The target was an autophagy-related protein.

Target sequence: MSSGGMAKSYFKQEHDLEKRRAEAARIREKYPDRIPVIVEKAERSDIPNIDKKKYLVPADLTVGQFVYVIRKRIKLSAEKAIFIFVDNVLPPTGAIMSAIYEEKKDEDGFLYVTYSGENTFGSHIPV

Starting minibinder sequence: MSLEERLEEFKKKLKEYLEEGRERAKKEGRKAINEAIDSGAELLLSQQFDDDSPEFFKFSEEAFEEFQKFRRRMEEIAEELQ

The two are predicted to dock like this:
């Protein structure tokens, strides 16, 4: 049990660290103008599940543009809110994804993005 | 569908987004341009697969290049309509 971890990634549970690190390194070498991103739903959010979690994102895409992509992938109706979090922090919509990646990438080389219908992440009572 | 056919369909849809965005921008300005670019980005990311083959690498690079051209053309349209 991780003492400091709040949310566990399903992608991390399905693939060991060495495999994840090797894959992210291969992606970065093969596609230097894209970044590898894992997108997962926040626990306890009733927002729809996403059908694809691994994305190769253009380095100069903004956070806001990526949020739009997630909305369309989960077919979220226009009146419903969606928020994305990186390292439990809501990134600015105008931020460039590659800048977020360099600052917040995981030790395995992937950027982990969580989406939720709530603008607060991990603020509730832990299990 | 072959990767060649998929690329041509991708290019065709970007052209449709460009034409629609140009027309909407005449009334809605920058808002329409941004929405067209967002739609193109979604389309680009919808083309991705977990495939390491050289054929998918080539397709991925070509689709990315076409998206970049599309985005540049949309920005040019915005400037022309000012």

Nothing was measured at the bench: every structure and every outcome was a computational prediction.

For the Q48R/Q68N mutant, predicted binding was far worse than for the starting design, which served as the initial reference. Binder Q48, in a loop, had rested against target L56 and hydrogen-bonded to its backbone, while Q68 on binder helix 3 only grazed target D60. The mutant could not be placed reliably. Losing the backbone bond seemed the likelier cause, though the mutations were not separated.

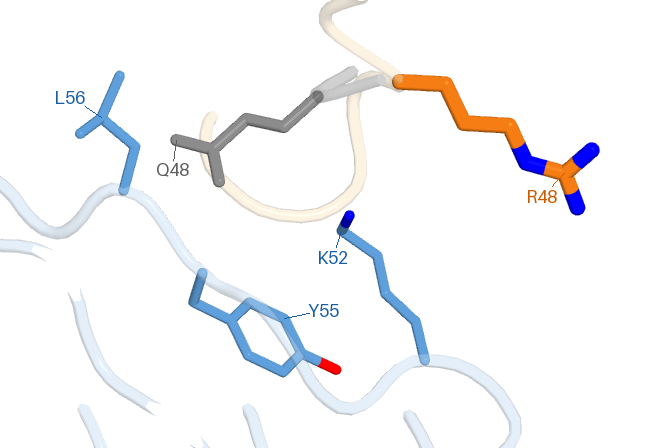
Q48R laid onto the reference pose near target K52, Y55 and L56, with the old side chain gray, the new one orange and target residues blue. Here and below, any dashes link polar atoms that lie close in one sampled model; the text follows the consensus of the predictions, so the two can differ.

With L44M and D50Q, the reference remained the better predicted binder. L44 on binder helix 2 had leaned on target P58, and the binder's loop residue D50 had formed a salt bridge with target K54. Neither replacement held a lasting contact, so lost packing, lost charge pairing or both could have been responsible.

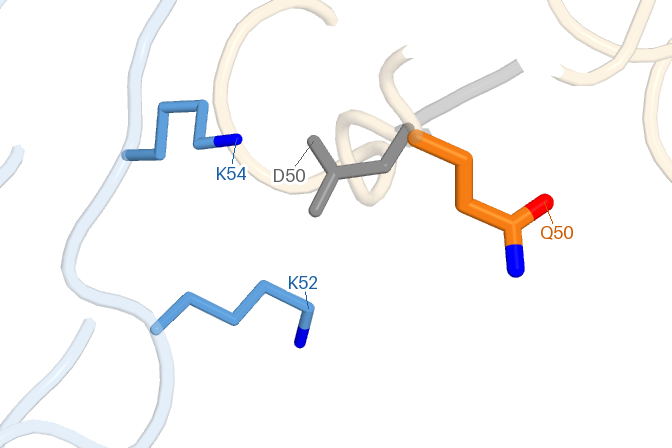
D50Q beside target K52 and K54.

In the A41W/S60W mutant, the modelled association was far weaker than in the reference. Binder A41 had brushed target L61 and V69, and binder S60 had lain against target Y31 while hydrogen-bonding to target R34. No trustworthy pose emerged, perhaps because at least one of these sites lacked room for tryptophan.

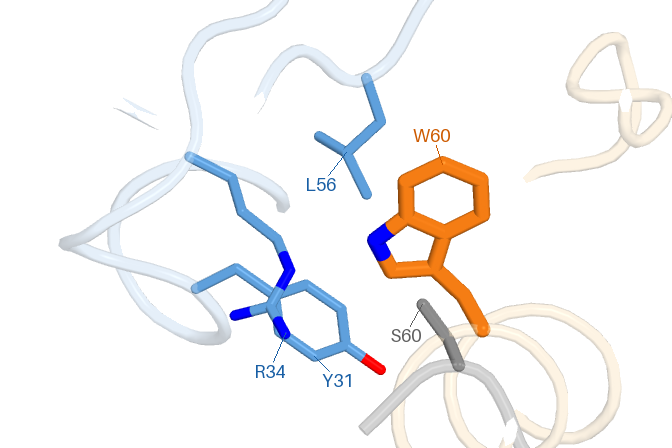
S60W with target Y31, R34 and L56.

Introducing E61N improved predicted binding, and this mutant became the reference. On binder helix 3, E61 had formed a salt bridge with target R34 but also sat close to the negative charge of target D33. Asparagine hydrogen-bonded to the same arginine, so it probably relieved the repulsion while keeping a polar link.

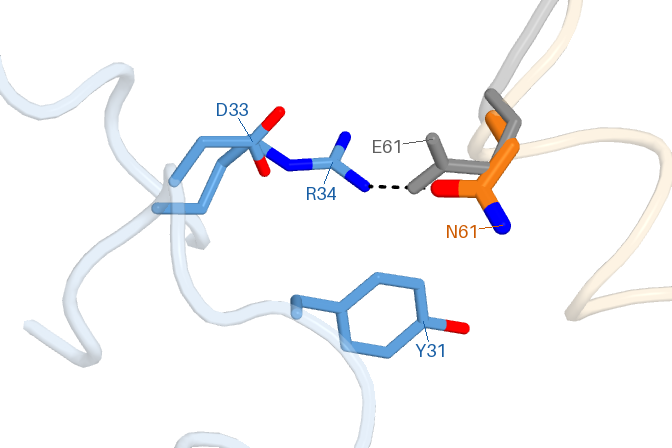
E61N among target Y31, D33 and R34.

E42Y and F57E together were predicted to tighten binding, and both were carried into the new reference. On binder helix 2, Y42 kept the glutamate's packing against target V69 and K72 and extended it to R73, which also gained a hydrogen bond from binder S46. Binder E57 lay against target K30 and Y31 as the phenylalanine had. A broader side chain at 42 or an acid near the lysine might have helped, but neither was tested alone.

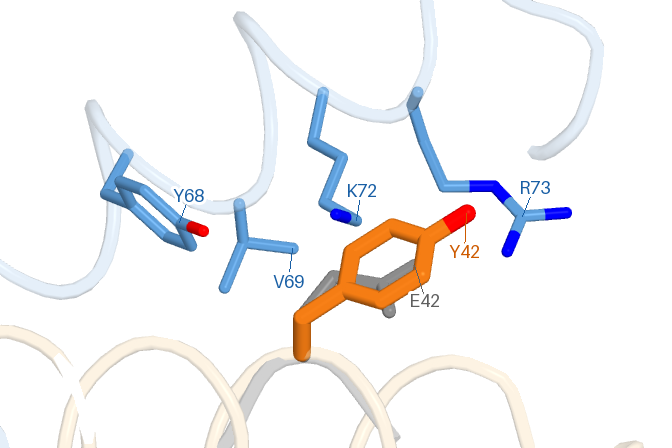
E42Y with target Y68, V69, K72 and R73.

For D52E, the computed interface was about as good as the reference's, and the mutation was not kept. The longer acid in the binder loop retained the packing and salt bridge with target R26 and the backbone hydrogen bond to target K30. It lost the salt bridge to that lysine, apparently at little cost.

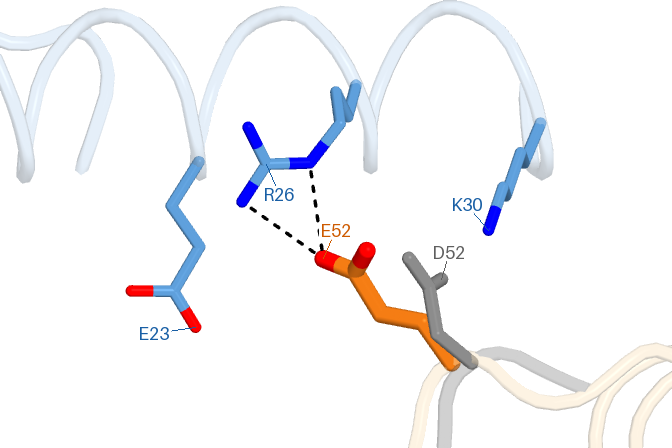
D52E near target E23, R26 and K30.

With Q47E and F49K, the reference was roughly matched in predicted binding and stayed in place. Neither binder position engaged the target consistently, before or after. Elsewhere, binder Q48 gained a backbone hydrogen bond to target K52, binder S60 lost its bond to target R34, and binder E65 approached the like-charged target D33. These shifts may have offset one another.

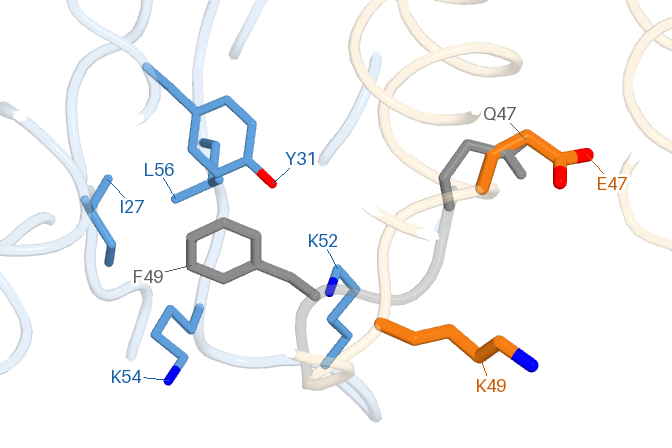
F49K and Q47E with target I27, Y31, K52, K54 and L56.

In the F64E mutant, modelled binding was weaker than in the reference. F64 on binder helix 3 had covered target D33, R34 and P58. Glutamate still reached the latter two and even formed a salt bridge with the arginine, but the ion pair seemed a poor substitute for a broad, nonpolar ring.

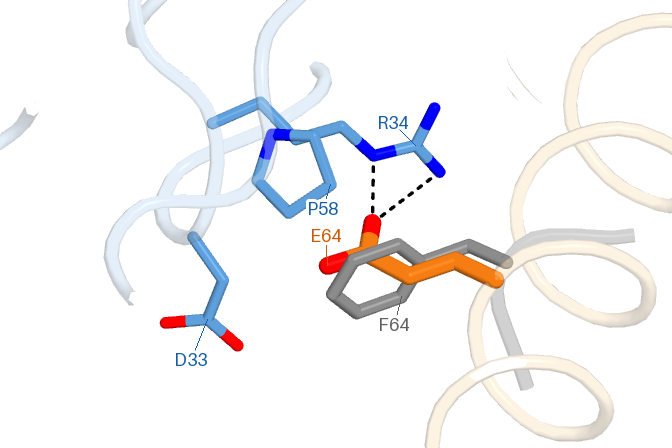
F64E beside target D33, R34 and P58.

Introducing E57I and Q68V brought a steep decline in predicted binding. Binder E57 had rested on target K30 and Y31, whereas binder Q68 hardly reached target D60. Both replacements were beta-branched and nonpolar, which might have suited neither helix 3 nor its charged neighbours, but without a dependable pose the contacts could not explain the loss.

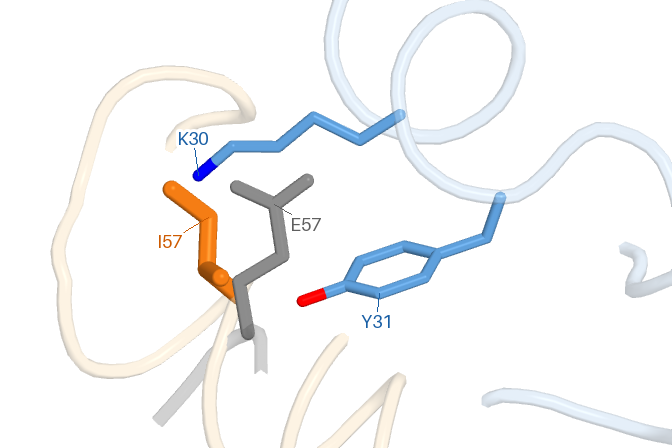
E57I laid onto the reference pose beside target K30 and Y31.

L45Y with S46E was expected to loosen binding greatly, and the complex had no well-defined arrangement. L45 on binder helix 2 had nestled among target Y55, F66 and V69, next to the hydrogen bond from binder S46 to target R73. Tyrosine may have been too large and polar for that hydrophobic site, although the serine's replacement could also have contributed.

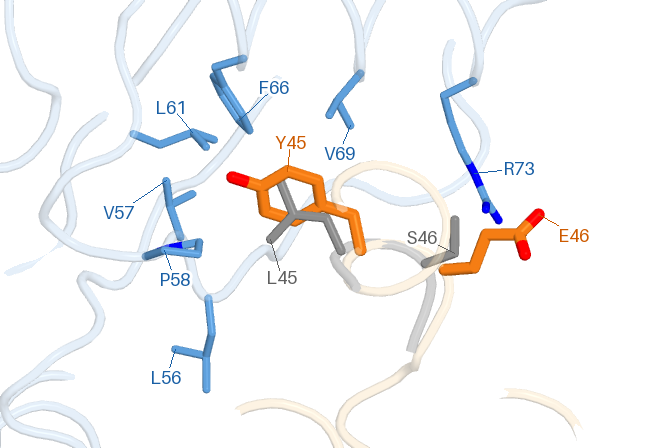
L45Y and S46E with target L56, V57, P58, L61, F66, V69 and R73.

For the I37L/F49M mutant, predicted binding was essentially unchanged, and neither mutation was retained. Binder residue 37 skimmed target Q65 with either side chain, and binder residue 49 still had no regular partner. Binder Y42 picked up packing against target Y68, without evident benefit.

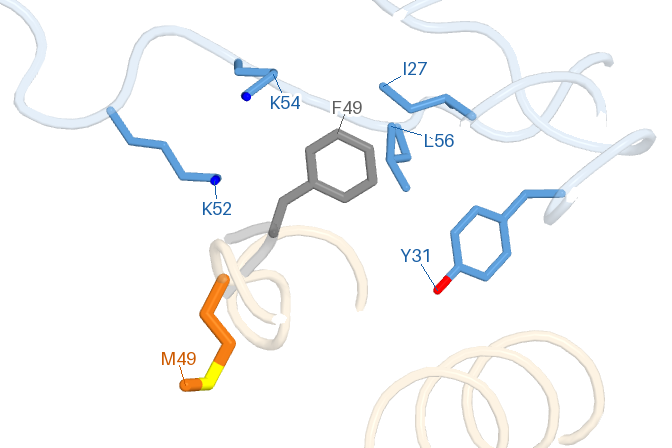
F49M with target I27, Y31, K52, K54 and L56.

When F49M was paired with N61D, the reference came out as the better predicted binder. Binder D61 exchanged the hydrogen bond to target R34 for a salt bridge, and binder M49 grazed target K52. Binder D52 and E57 lost contacts with target K30, and binder S60 its bond to target R34. Since F49M had been tolerated alongside I37L, suspicion fell on the aspartate, consistent with the earlier preference for an amide over an acid at 61.

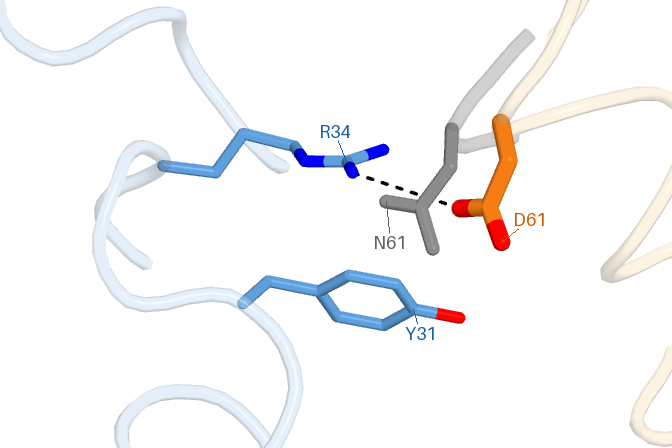
N61D next to target Y31 and R34.

In the L44V mutant, the computed hold on the target was weaker than in the reference. The shorter side chain no longer made steady contact with target P58, and new packing of binder L45 against that proline did not compensate. Methionine had also lost this contact, suggesting that leucine's shape mattered as well as its hydrophobicity.

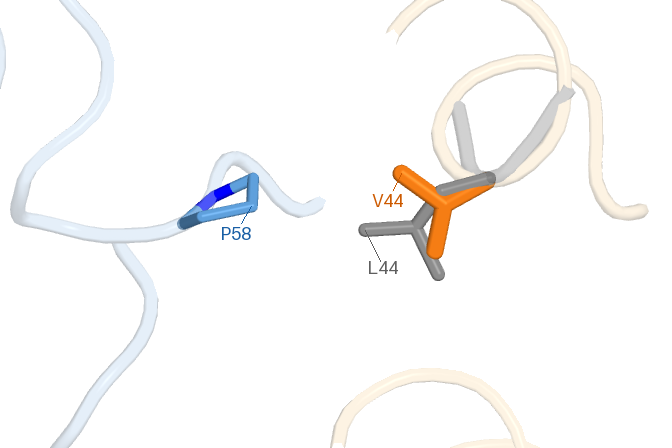
L44V beside target P58.

Introducing D38F and Q47E caused a large drop in predicted binding and left the pose uncertain. D38 on binder helix 2 had sat against target Y68, while binder Q47 had no persistent contact. Q47E had been tolerated with F49K, so crowding by the phenylalanine was the more plausible, though unproven, explanation.

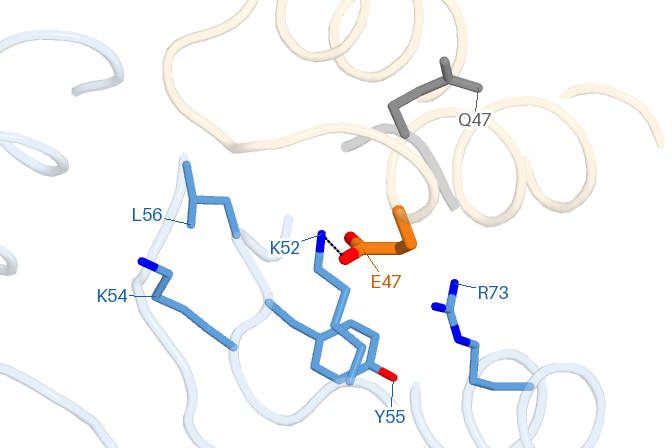
Q47E with target K52, K54, Y55, L56 and R73.

D38G with R71K was predicted to strengthen binding, and the pair entered the reference. Binder G38 only brushed target Q65, Y68 and V69, but its neighbours engaged: binder N34 hydrogen-bonded to target Q65, binder I37 packed against that glutamine, and binder E35 met target Y68. Binder K71 kept the salt bridge to target D60 and added packing, while binder E57 and S60 stopped packing against target Y31. Glycine may have let helix 2 settle closer, though its share could not be separated from the lysine's.

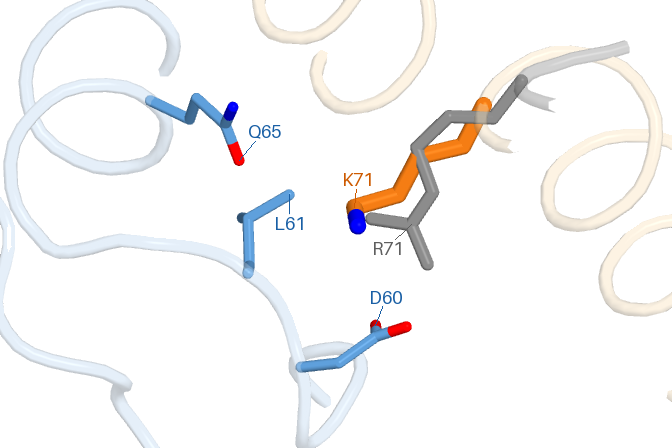
R71K near target D60, L61 and Q65.

For the S39L/Y42E mutant, modelled binding was about the same, so the reference stood. Binder L39 lay against target Y68 and K72, which serine had scarcely reached. Binder E42 kept the tyrosine's packing partners and added a salt bridge to target R73. Possibly cancelling these gains, binder L45 lost its packing with target F66 and V69, and binder S46 its hydrogen bond to target R73.

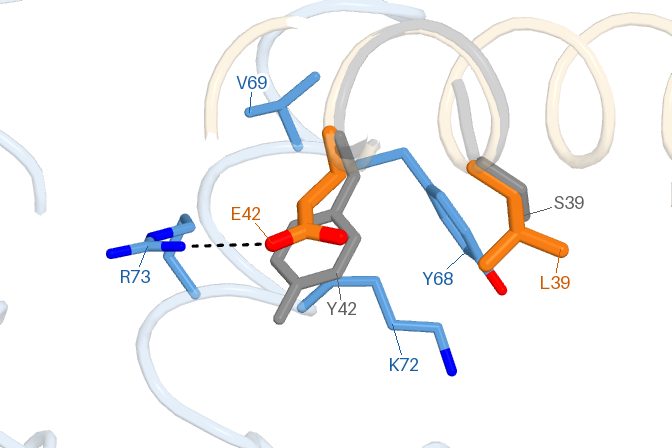
Y42E and S39L with target Y68, V69, K72 and R73.

The best design of the series carried D38G, E42Y, F57E, E61N and R71K. Its interface was confidently modelled, and its predicted binding was far better than the starting design's.

Final sequence: MSLEERLEEFKKKLKEYLEEGRERAKKEGRKAINEAIGSGAYLLLSQQFDDDSPEFEKFSNEAFEEFQKFKRRMEEIAEELQ

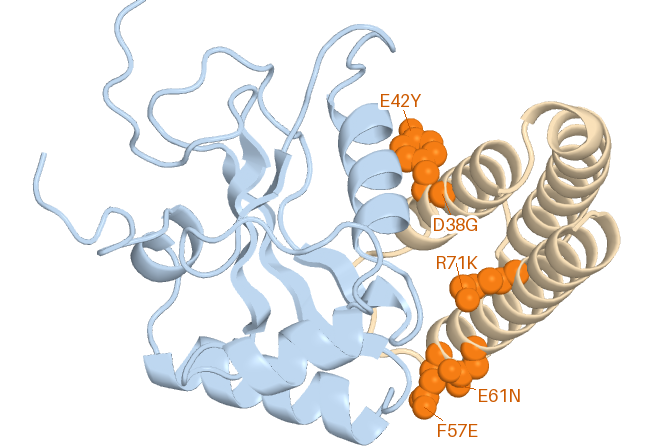
The whole final complex, with the target pale blue, the binder pale orange and side chains that differ from the start as orange spheres.

Overall, the predictions favored a closely fitted hydrophobic centre: binder L45 against target Y55, V57, F66 and V69, binder L44, F64 and F67 around target P58, and a small binder A41 against target L61. Around it, the preferred design kept binder Q48 on the backbone of target L56, acids at binder 50 and 52 for target K54 and R26, and a base at binder 71 for target D60. The clearest polar preference was a neutral amide at binder 61, facing target D33 and R34. Binder Y42 with E57, and G38 with K71, were favored as pairs, while binder 47 and 49 appeared permissive.

The predictions argued against shortening binder L44 or placing an acid at binder 61 or 64, even when it made a salt bridge. Less certainly, because the mutations came in pairs, they also disfavored bulky aromatics at binder 38, 41, 45 and 60, beta-branched residues at 57 and 68, and giving up the polar contacts of binder Q48 and D50.